The target was the RNA-binding protein KhpA from Bacillota, possibly a single domain of it.

Target sequence: MNEPVPSGARALLVLLLSNLVDHPDAVRVLEQERSGAVIFRVSVHPEDVGKVVGRGGRIVKAIRNLVRAAASQEGRRAMVEVGSP

Starting antibody Fv, heavy (H:) and light (L:) chains, each numbered sequentially: VH: EVQLVESGGGLVQPGGSLRLSCVASGLLSDFSELSWVRQAPGKGLEWVSAIVGRGGTTYYSDSVKGRFTISRDSSMNTLYLQMDSLRVEDTAVYFCARDYLEEDEGYYELSDYIAYWGQGTLVTVSS VL: QSVVTQPPSVSAAPGQKVTISCSGGSFNFDLTDVSWYQQLPGTAPKLLIYDNNKRASGIPDRFSGSKSGTSATLDITGLQTGDEADYYCGTDDLSKDTMVFGGGTKLTVL

Predicted complex (target, then binder):
Amino acid sequence: MNEPVPSGARALLVLLLSNLVDHPDAVRVLEQERSGAVIFRVSVHPEDVGKVVGRGGRIVKAIRNLVRAAASQEGRRAMVEVGSP
Amino acid sequence: EVQLVESGGGLVQPGGSLRLSCVASGLLSDFSELSWVRQAPGKGLEWVSAIVGRGGTTYYSDSVKGRFTISRDSSMNTLYLQMDSLRVEDTAVYFCARDYLEEDEGYYELSDYIAYWGQGTLVTVSS
Amino acid sequence: QSVVTQPPSVSAAPGQKVTISCSGGSFNFDLTDVSWYQQLPGTAPKLLIYDNNKRASGIPDRFSGSKSGTSATLDITGLQTGDEADYYCGTDDLSKDTMVFGGGTKLTVL
Repeated sequence: MNEPVPSGARALLVLLLSNLVDHPDAVRVLEQERSGAVIFRVSVHPEDVGKVVGRGGRIVKAIRNLVRAAASQEGRRAMVEVGSP
Repeated sequence: EVQLVESGGGLVQPGGSLRLSCVASGLLSDFSELSWVRQAPGKGLEWVSAIVGRGGTTYYSDSVKGRFTISRDSSMNTLYLQMDSLRVEDTAVYFCARDYLEEDEGYYELSDYIAYWGQGTLVTVSS
Repeated sequence: QSVVTQPPSVSAAPGQKVTISCSGGSFNFDLTDVSWYQQLPGTAPKLLIYDNNKRASGIPDRFSGSKSGTSATLDITGLQTGDEADYYCGTDDLSKDTMVFGGGTKLTVL
């Protein structure tokens, strides 16, 4: 609760993932800074991968767009990468 | 490279059941979208079903919803299509299909097009 | 309700150009990308074009794709007899959360 104030982009990402998955306790978001951009590295429970990705990757692409827009309002460039747990 | 080999086609009567298999060689990740596309004799391509991710989020065309079940077995690198309540209009060559998957530093980008096709297996539903 | 429509056939002489169209509903089609597939007689389909205008690996540059408004096109220049095939466009149907193909276009090289 009283960790460093999370960015609006990170908070949005966690909110979106937690509401898409059946196993919210397995959601992990690792934040990495690279050359003026932040990379959010996401993993979810294996059973939830399809729920985050969607057919043709359409859901994860929408998540990326929303998070990028939120980060832009904070003056940051953001990337979201979904990987294996 | 990537190969998809279908099997399990054959002749079956209306109302019957059949299970198709597709064995994938090459890299098959937790993120691949695997699908079935069919083609009735002399007709065009019809998308049937897809499964996304190892945990198996499934999608179906309206024409097969409730009758067909797509699944995958990650340990055998195999995709299945269980076809129940078969009808004459289900007669077709059934192709196994897979998207393109790009890997970058252990993370994956999926495509919304079919990059790889199997040879097809014929299902004939006839009295 | 995207219905993806292709002409049933096109023809031209060797060396000429053909254009194959793919038309969809404006809302769905504006939000999706088109892919093109070649199916030679008796064979499985093969990817030609993805993301509207990008050639798949190994596809010669006489095949090109474009998309504008409610229409996408596949252009084949320098037509060869080996190009005789059925050609399909494919895209997402956003309302049904499925993929959909056009009805196919048979290319005859005279």

All structures and outcomes were computed rather than measured, with binding predicted from how a model scored the interface.

Round 1 made the substitution H:p.Leu110Val in CDR-H3, and the design ranked far higher than the start. Like the leucine, the valine rested against Val53 in a target helix (target residues carry no prefix). H:Phe31 now reached Val53 too, and H:Tyr108 met Gly83, while H:Glu33 lost its packing against Arg55 and H:Gly55 its backbone hydrogen bond to Pro46. The shorter side chain may have let its neighbours settle around Val53. This design became the current lead.

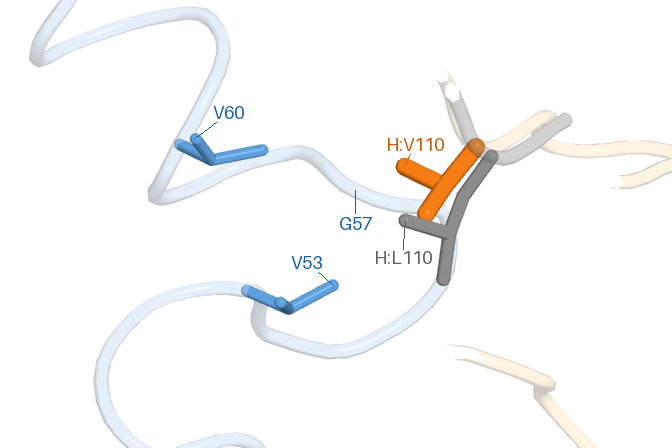
H:p.Leu110Val beside Val53, Gly57 and Val60, with the old side chain in gray, the new one in orange and target residues in blue. In every panel, a dashed line is a polar contact in that particular model; a bond that most other predictions lack is treated as absent in the text.

In round 2, H:p.Tyr107Phe in CDR-H3 had a negative predicted effect and was dropped. The tyrosine had lain across Arg41, Glu81, Val82 and Gly83, mostly strand residues, whereas phenylalanine kept only Glu81. H:Tyr108 also lost its backbone hydrogen bond to Val82. The hydroxyl perhaps helped position the ring on this partly charged surface.

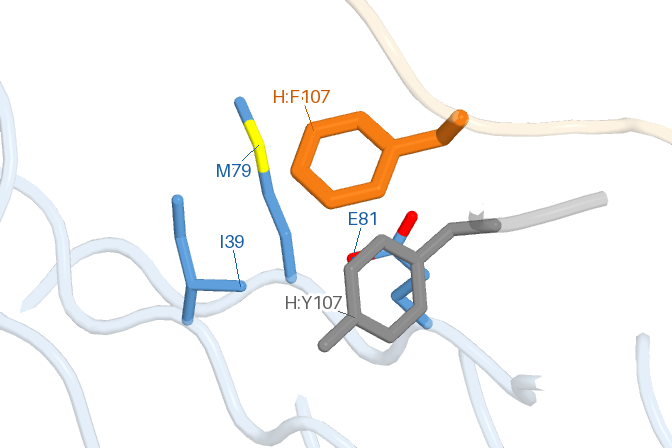
H:p.Tyr107Phe with Ile39, Met79 and Glu81, the old binder laid onto the new pose.

Round 3 tried H:p.Phe31His in CDR-H1, and predicted binding was much weaker. Phenylalanine had covered Val49, Val53, Val82 and Gly83. Histidine stayed against Val82 and Gly83 and hydrogen-bonded to the Val82 backbone, but left the helical valines, and H:Tyr107 lost most of its contacts. A smaller, polar ring seemed a poor match for this hydrophobic patch, and the phenylalanine was kept.

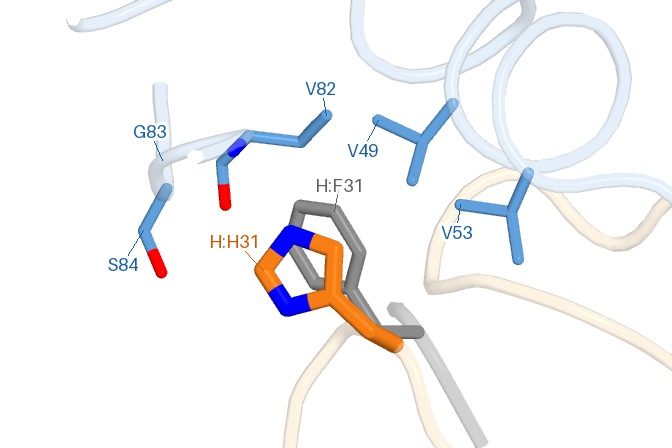
H:p.Phe31His among Val49, Val53, Val82, Gly83 and Ser84.

With H:p.Asp112Glu in CDR-H3, round 4 was far inferior by the score. Glutamate kept the aspartate's contact with Gly56 and added a salt bridge to Arg58, and H:Val110 gained a backbone hydrogen bond to Lys61. However, H:Tyr107 came away from Arg41, Val82 and Gly83. The longer side chain may have shifted the loop at the expense of its grip on the strands, so the current lead stood.

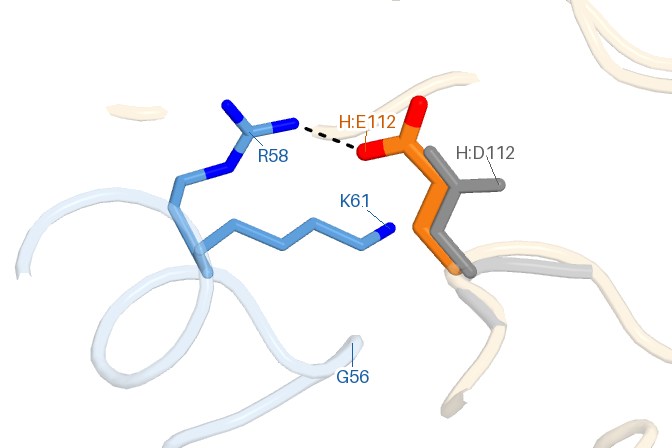
H:p.Asp112Glu near Gly56, Arg58 and Lys61.

Round 5 placed L:p.Asp92Ala in CDR-L3, and it ranked lower. The aspartate had formed salt bridges with Arg55 and Arg58, whereas alanine only grazed Arg55. H:Tyr108 also lost touch with Gly83. Removing a countercharge from these arginines was the likely cost, and the aspartate stayed.

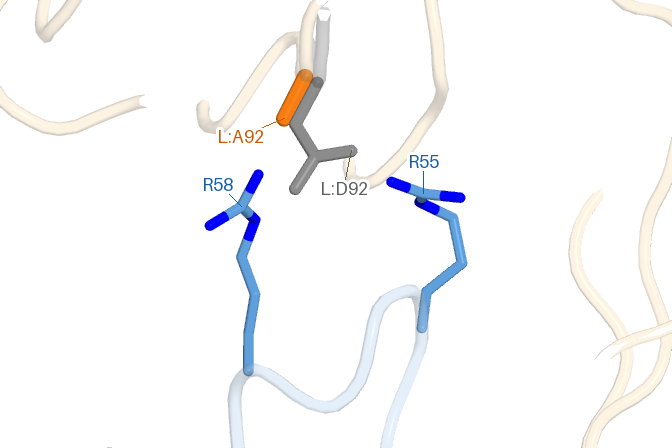
L:p.Asp92Ala with Arg55 and Arg58.

In round 6, the predicted effect of H:p.Glu33Lys in CDR-H1 was strongly negative. Glutamate had made a salt bridge with Arg55 and a hydrogen bond to the Gly56 backbone, both in a target loop. The model could not place the lysine variant reliably, so its contacts were unknown. Repulsion from Arg55 was a plausible cause, and the substitution was discarded.

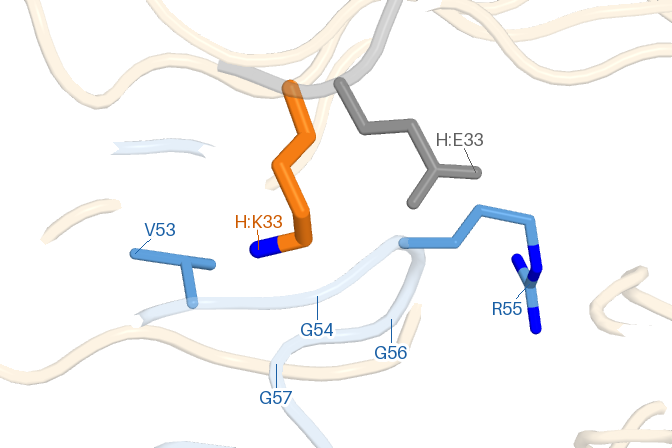
H:p.Glu33Lys beside the target stretch from Val53 to Gly57, including Arg55.

Round 7 combined H:p.Val52Gln in CDR-H2 with L:p.Thr98Ser in CDR-L3, and the pair ranked far lower. H:Val52 had sat against Gly50 and Val53; glutamine gave up Gly50 and hydrogen-bonded to the Gly54 backbone. L:Ser98, like the threonine, only skimmed Arg55. L:Asp33 gained a salt bridge to Lys61, but H:Tyr108 lost its hold on Val82 and Gly83. A long polar side chain may have fitted poorly against the helix, though the substitutions were not separated. Neither was kept.

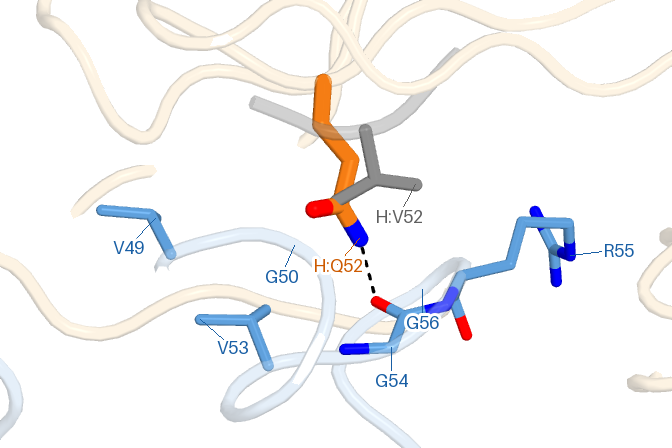
H:p.Val52Gln along the target stretch from Val49 to Gly56.

Round 8 paired H:p.Leu28Ile in CDR-H1 with H:p.Leu101Val in CDR-H3, and predicted binding was stronger. Neither position touched the target consistently, before or after. Elsewhere, H:Phe31 reached Ser84, H:Tyr108 hydrogen-bonded to that serine, and H:Val52 met Gly54. The β-branched side chains may have adjusted the loops from behind, though neither could be credited alone. Both were carried forward in the current lead.

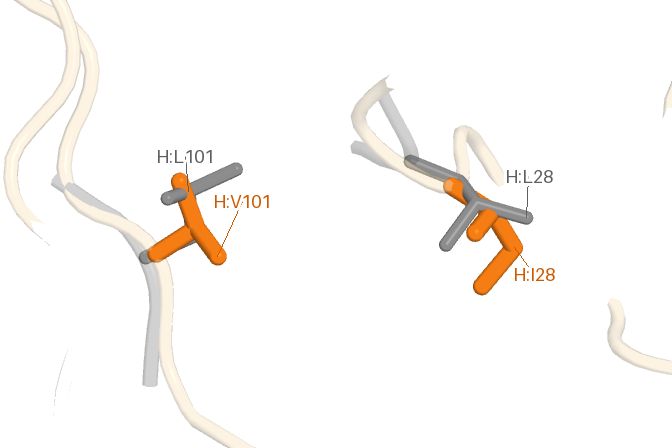
H:p.Leu28Ile and H:p.Leu101Val, with no target residue close enough to be drawn.

For round 9, H:p.Ser32Asp in CDR-H1 was superior by the score and joined the current lead. Neither serine nor aspartate held a lasting contact with the target. Nearby H:Asp30 came to rest on Val49, while H:Phe31 left Ser84, H:Trp47 left Arg55 and H:Val52 left Gly54. These shifts did not clearly explain the gain; added negative charge near a basic surface was one possibility.

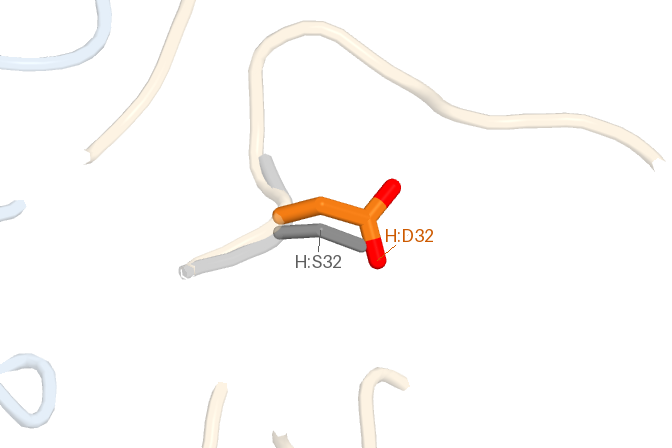
H:p.Ser32Asp, with no target residue near enough to be shown.

Round 10 introduced H:p.Gly106Ala in CDR-H3 and L:p.Leu31Arg in CDR-L1, with a large negative predicted effect. The glycine had brushed Val82, Gly83 and Ser84, and alanine lost even that. L:Arg31 remained at the fringe of Arg58, as the leucine had been. H:Asp30, H:Phe31 and H:Arg54 parted from Val49, Val53 and Pro46, respectively. Alanine might have restricted a bend that glycine allowed, but this round could not apportion the loss. The pair was dropped.

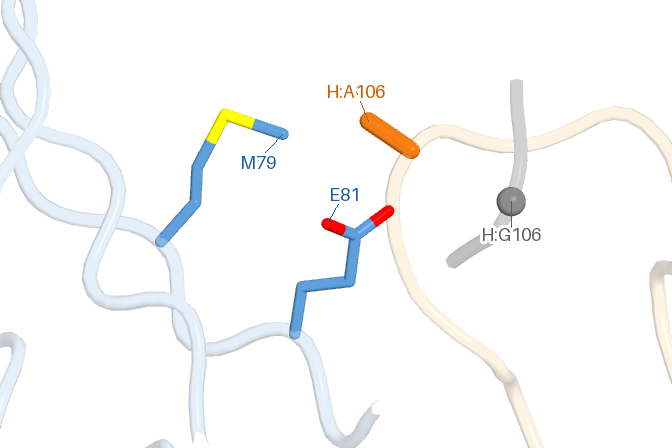
H:p.Gly106Ala with Met79 and Glu81, the old binder overlaid on the new pose.

In round 11, H:p.Asp32Tyr and H:p.Glu33Gln, neighbours in CDR-H1, together gave much weaker predicted binding. H:Tyr32 stayed off the target, as the aspartate had. H:Gln33 kept the hydrogen bond to Gly56 and lay against Arg55, but without the salt bridge. New contacts to Arg55 from H:Trp47 and the L:Asp97 backbone apparently did not offset the lost negative charge. The current lead was unchanged.

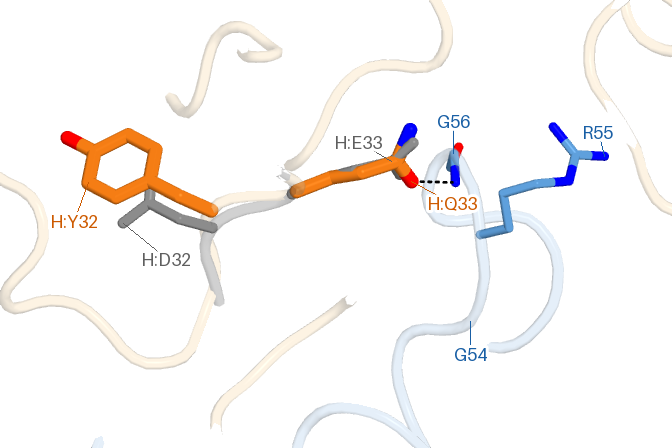
H:p.Glu33Gln and H:p.Asp32Tyr, shown with Gly54, Arg55 and Gly56.

Round 12 tested H:p.Glu33Leu, which ranked far lower and was set aside. Leucine could lean on Arg55 but offered neither the salt bridge nor the hydrogen bond to Gly56. The backbones of L:Asp97 and L:Thr98 picked up hydrogen bonds to Arg55, while H:Arg54 left Pro46. Nonpolar contact seemed no replacement for charge pairing here.

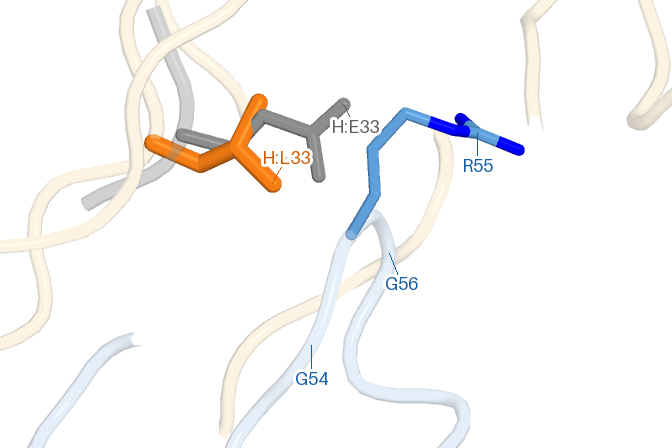
H:p.Glu33Leu next to Gly54, Arg55 and Gly56.

H:p.Phe31Ile and H:p.Glu33Asp, both in CDR-H1, made up round 13, and the design was far inferior by the score. No trustworthy pose emerged, so the fate of the contacts with the valine patch and Arg55 was unknown. Isoleucine removed the broad ring, and aspartate kept the charge on a shorter reach. Either could have been responsible, and neither was retained.

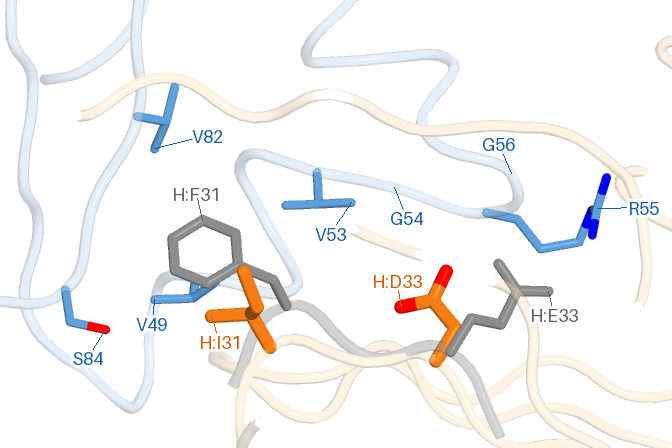
H:p.Phe31Ile and H:p.Glu33Asp laid onto the earlier design's pose, with Val49, Val53, Gly54, Arg55, Gly56, Val82 and Ser84.

Round 14 took H:p.Glu33Gln alone, and predicted binding was much weaker. Glutamine again preserved the Gly56 hydrogen bond and touched Arg55 without a salt bridge, while H:Trp47, H:Val52 and L:Asp97 added contacts with the same loop. Because glutamine closely matches glutamate in shape, this was the clearest sign that the charge mattered. It also showed that the substitution could cause a large loss without the H:Tyr32 of round 11. The glutamate stayed.

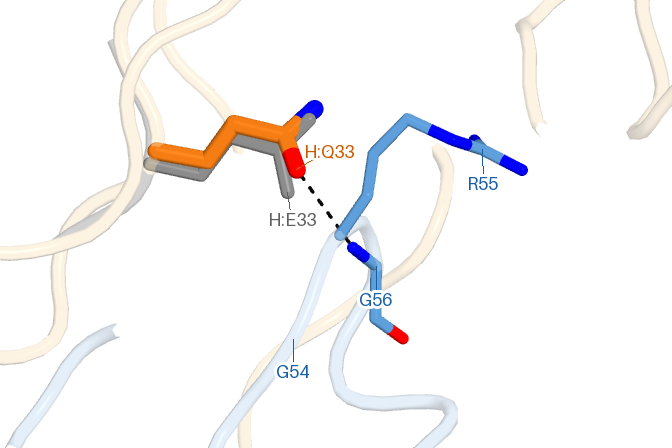
H:p.Glu33Gln on its own, facing Gly54, Arg55 and Gly56.

In round 15, H:p.Glu33Gln was joined by L:p.Thr32Val in CDR-L1, and the predicted effect was strongly negative. The glutamine behaved as before, and the valine lost the threonine's faint contact with Arg58. Arg55 found a salt bridge with L:Asp97 and hydrogen bonds to the CDR-L3 backbone, yet these alternative partners did not appear to replace H:Glu33. Neither substitution went forward.

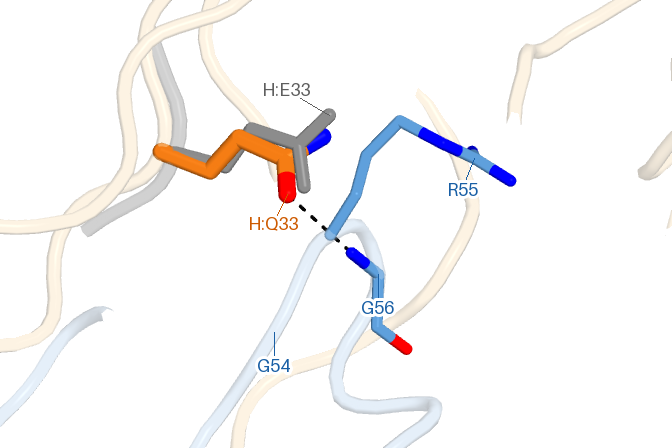
H:p.Glu33Gln from the paired variant, with Gly54, Arg55 and Gly56.

Round 16 brought H:p.Asp30Leu and H:p.Phe31Met into CDR-H1, and the design ranked far below the current lead. The aspartate had rested on Val49, whereas leucine only brushed Val49, Ser84 and Pro85. Methionine held Val53 and Val82 but gave up Val49 and Gly83. A flexible chain probably covered the patch less well than a flat ring, although the change at H:30 could also have contributed. Both were discarded.

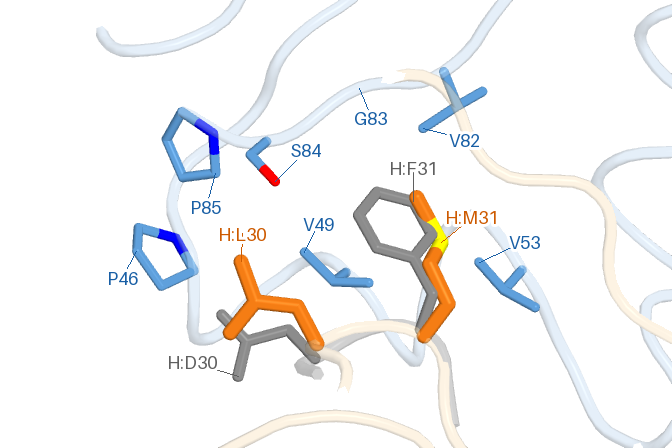
H:p.Phe31Met and H:p.Asp30Leu with Pro46, Val49, Val53 and the stretch from Val82 to Pro85.

Round 17 examined L:p.Leu31Arg by itself, and predicted binding was essentially unchanged, so the current lead stood. Arginine, like leucine, made only glancing contact with Arg58, and H:Trp47 regained Arg55. The tolerance of this peripheral position pointed to H:p.Gly106Ala as the likely source of the loss in round 10.

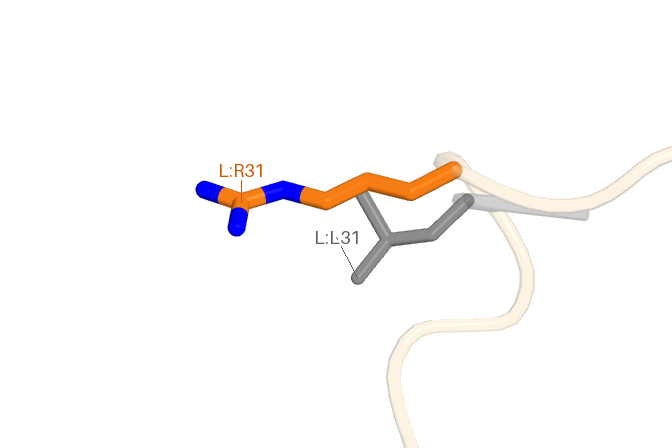
L:p.Leu31Arg, with no target residue within drawing range.

Round 18 coupled H:p.Arg54Pro in CDR-H2 with L:p.Asp97Glu in CDR-L3, and the result was inferior by the score. The arginine had lain against Pro46 and Glu47 in a target helix, and proline kept only Pro46. L:Glu97 remained marginal to Arg55, like the aspartate. Losing a long, positive side chain beside Glu47, or stiffening the loop, may have been the cost, but neither substitution was tested alone. Both were dropped.

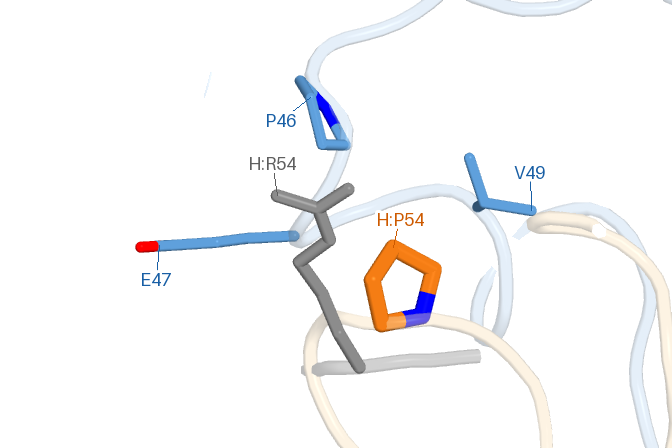
H:p.Arg54Pro beside Pro46, Glu47 and Val49.

The best design overall was the one from round 9, carrying H:p.Leu28Ile, H:p.Ser32Asp, H:p.Leu101Val and H:p.Leu110Val. It ranked far higher than the start, and its interface was predicted with confidence.

Final sequence: VH: EVQLVESGGGLVQPGGSLRLSCVASGLISDFDELSWVRQAPGKGLEWVSAIVGRGGTTYYSDSVKGRFTISRDSSMNTLYLQMDSLRVEDTAVYFCARDYVEEDEGYYEVSDYIAYWGQGTLVTVSS VL: QSVVTQPPSVSAAPGQKVTISCSGGSFNFDLTDVSWYQQLPGTAPKLLIYDNNKRASGIPDRFSGSKSGTSATLDITGLQTGDEADYYCGTDDLSKDTMVFGGGTKLTVL

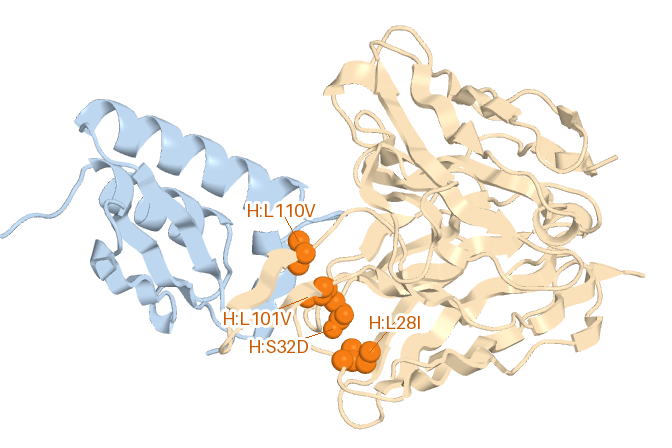
The whole final complex, with the target in pale blue, the binder in pale orange and the side chains that differ from the start as orange spheres.

Against this target, the predictions favored acidic side chains around Arg55 and Arg58. Glutamate at H:33 was the best-supported requirement, and L:Asp92 engaged both arginines. H:Asp112, which bridged to Arg58 in the final model, was preferred to the longer glutamate. H:Tyr59 on Arg55, L:Leu94 on Arg58 and the salt bridge from H:Glu109 to Arg64 also belonged to the interface, but were never varied.

On the hydrophobic patch of Val49, Val53 and Val82, the predictions favored the broad nonpolar ring of H:Phe31 with compact valine at H:110, and probably at H:52. Along the strands they favored tyrosine at H:107, the H:Tyr108 backbone bonded to Val82 and, by inference, glycine at H:106. H:Arg54 appeared worth keeping beside Pro46 and Glu47. Just outside the interface, H:Asp32 and the pair of H:Ile28 and H:Val101 improved predicted binding.

The changes to avoid were neutralizing or reversing the charges facing Arg55, making H:31 polar, and disturbing the fit of CDR-H3 against the strands. A new hydrogen bond or salt bridge did not rescue predicted binding when those contacts were lost.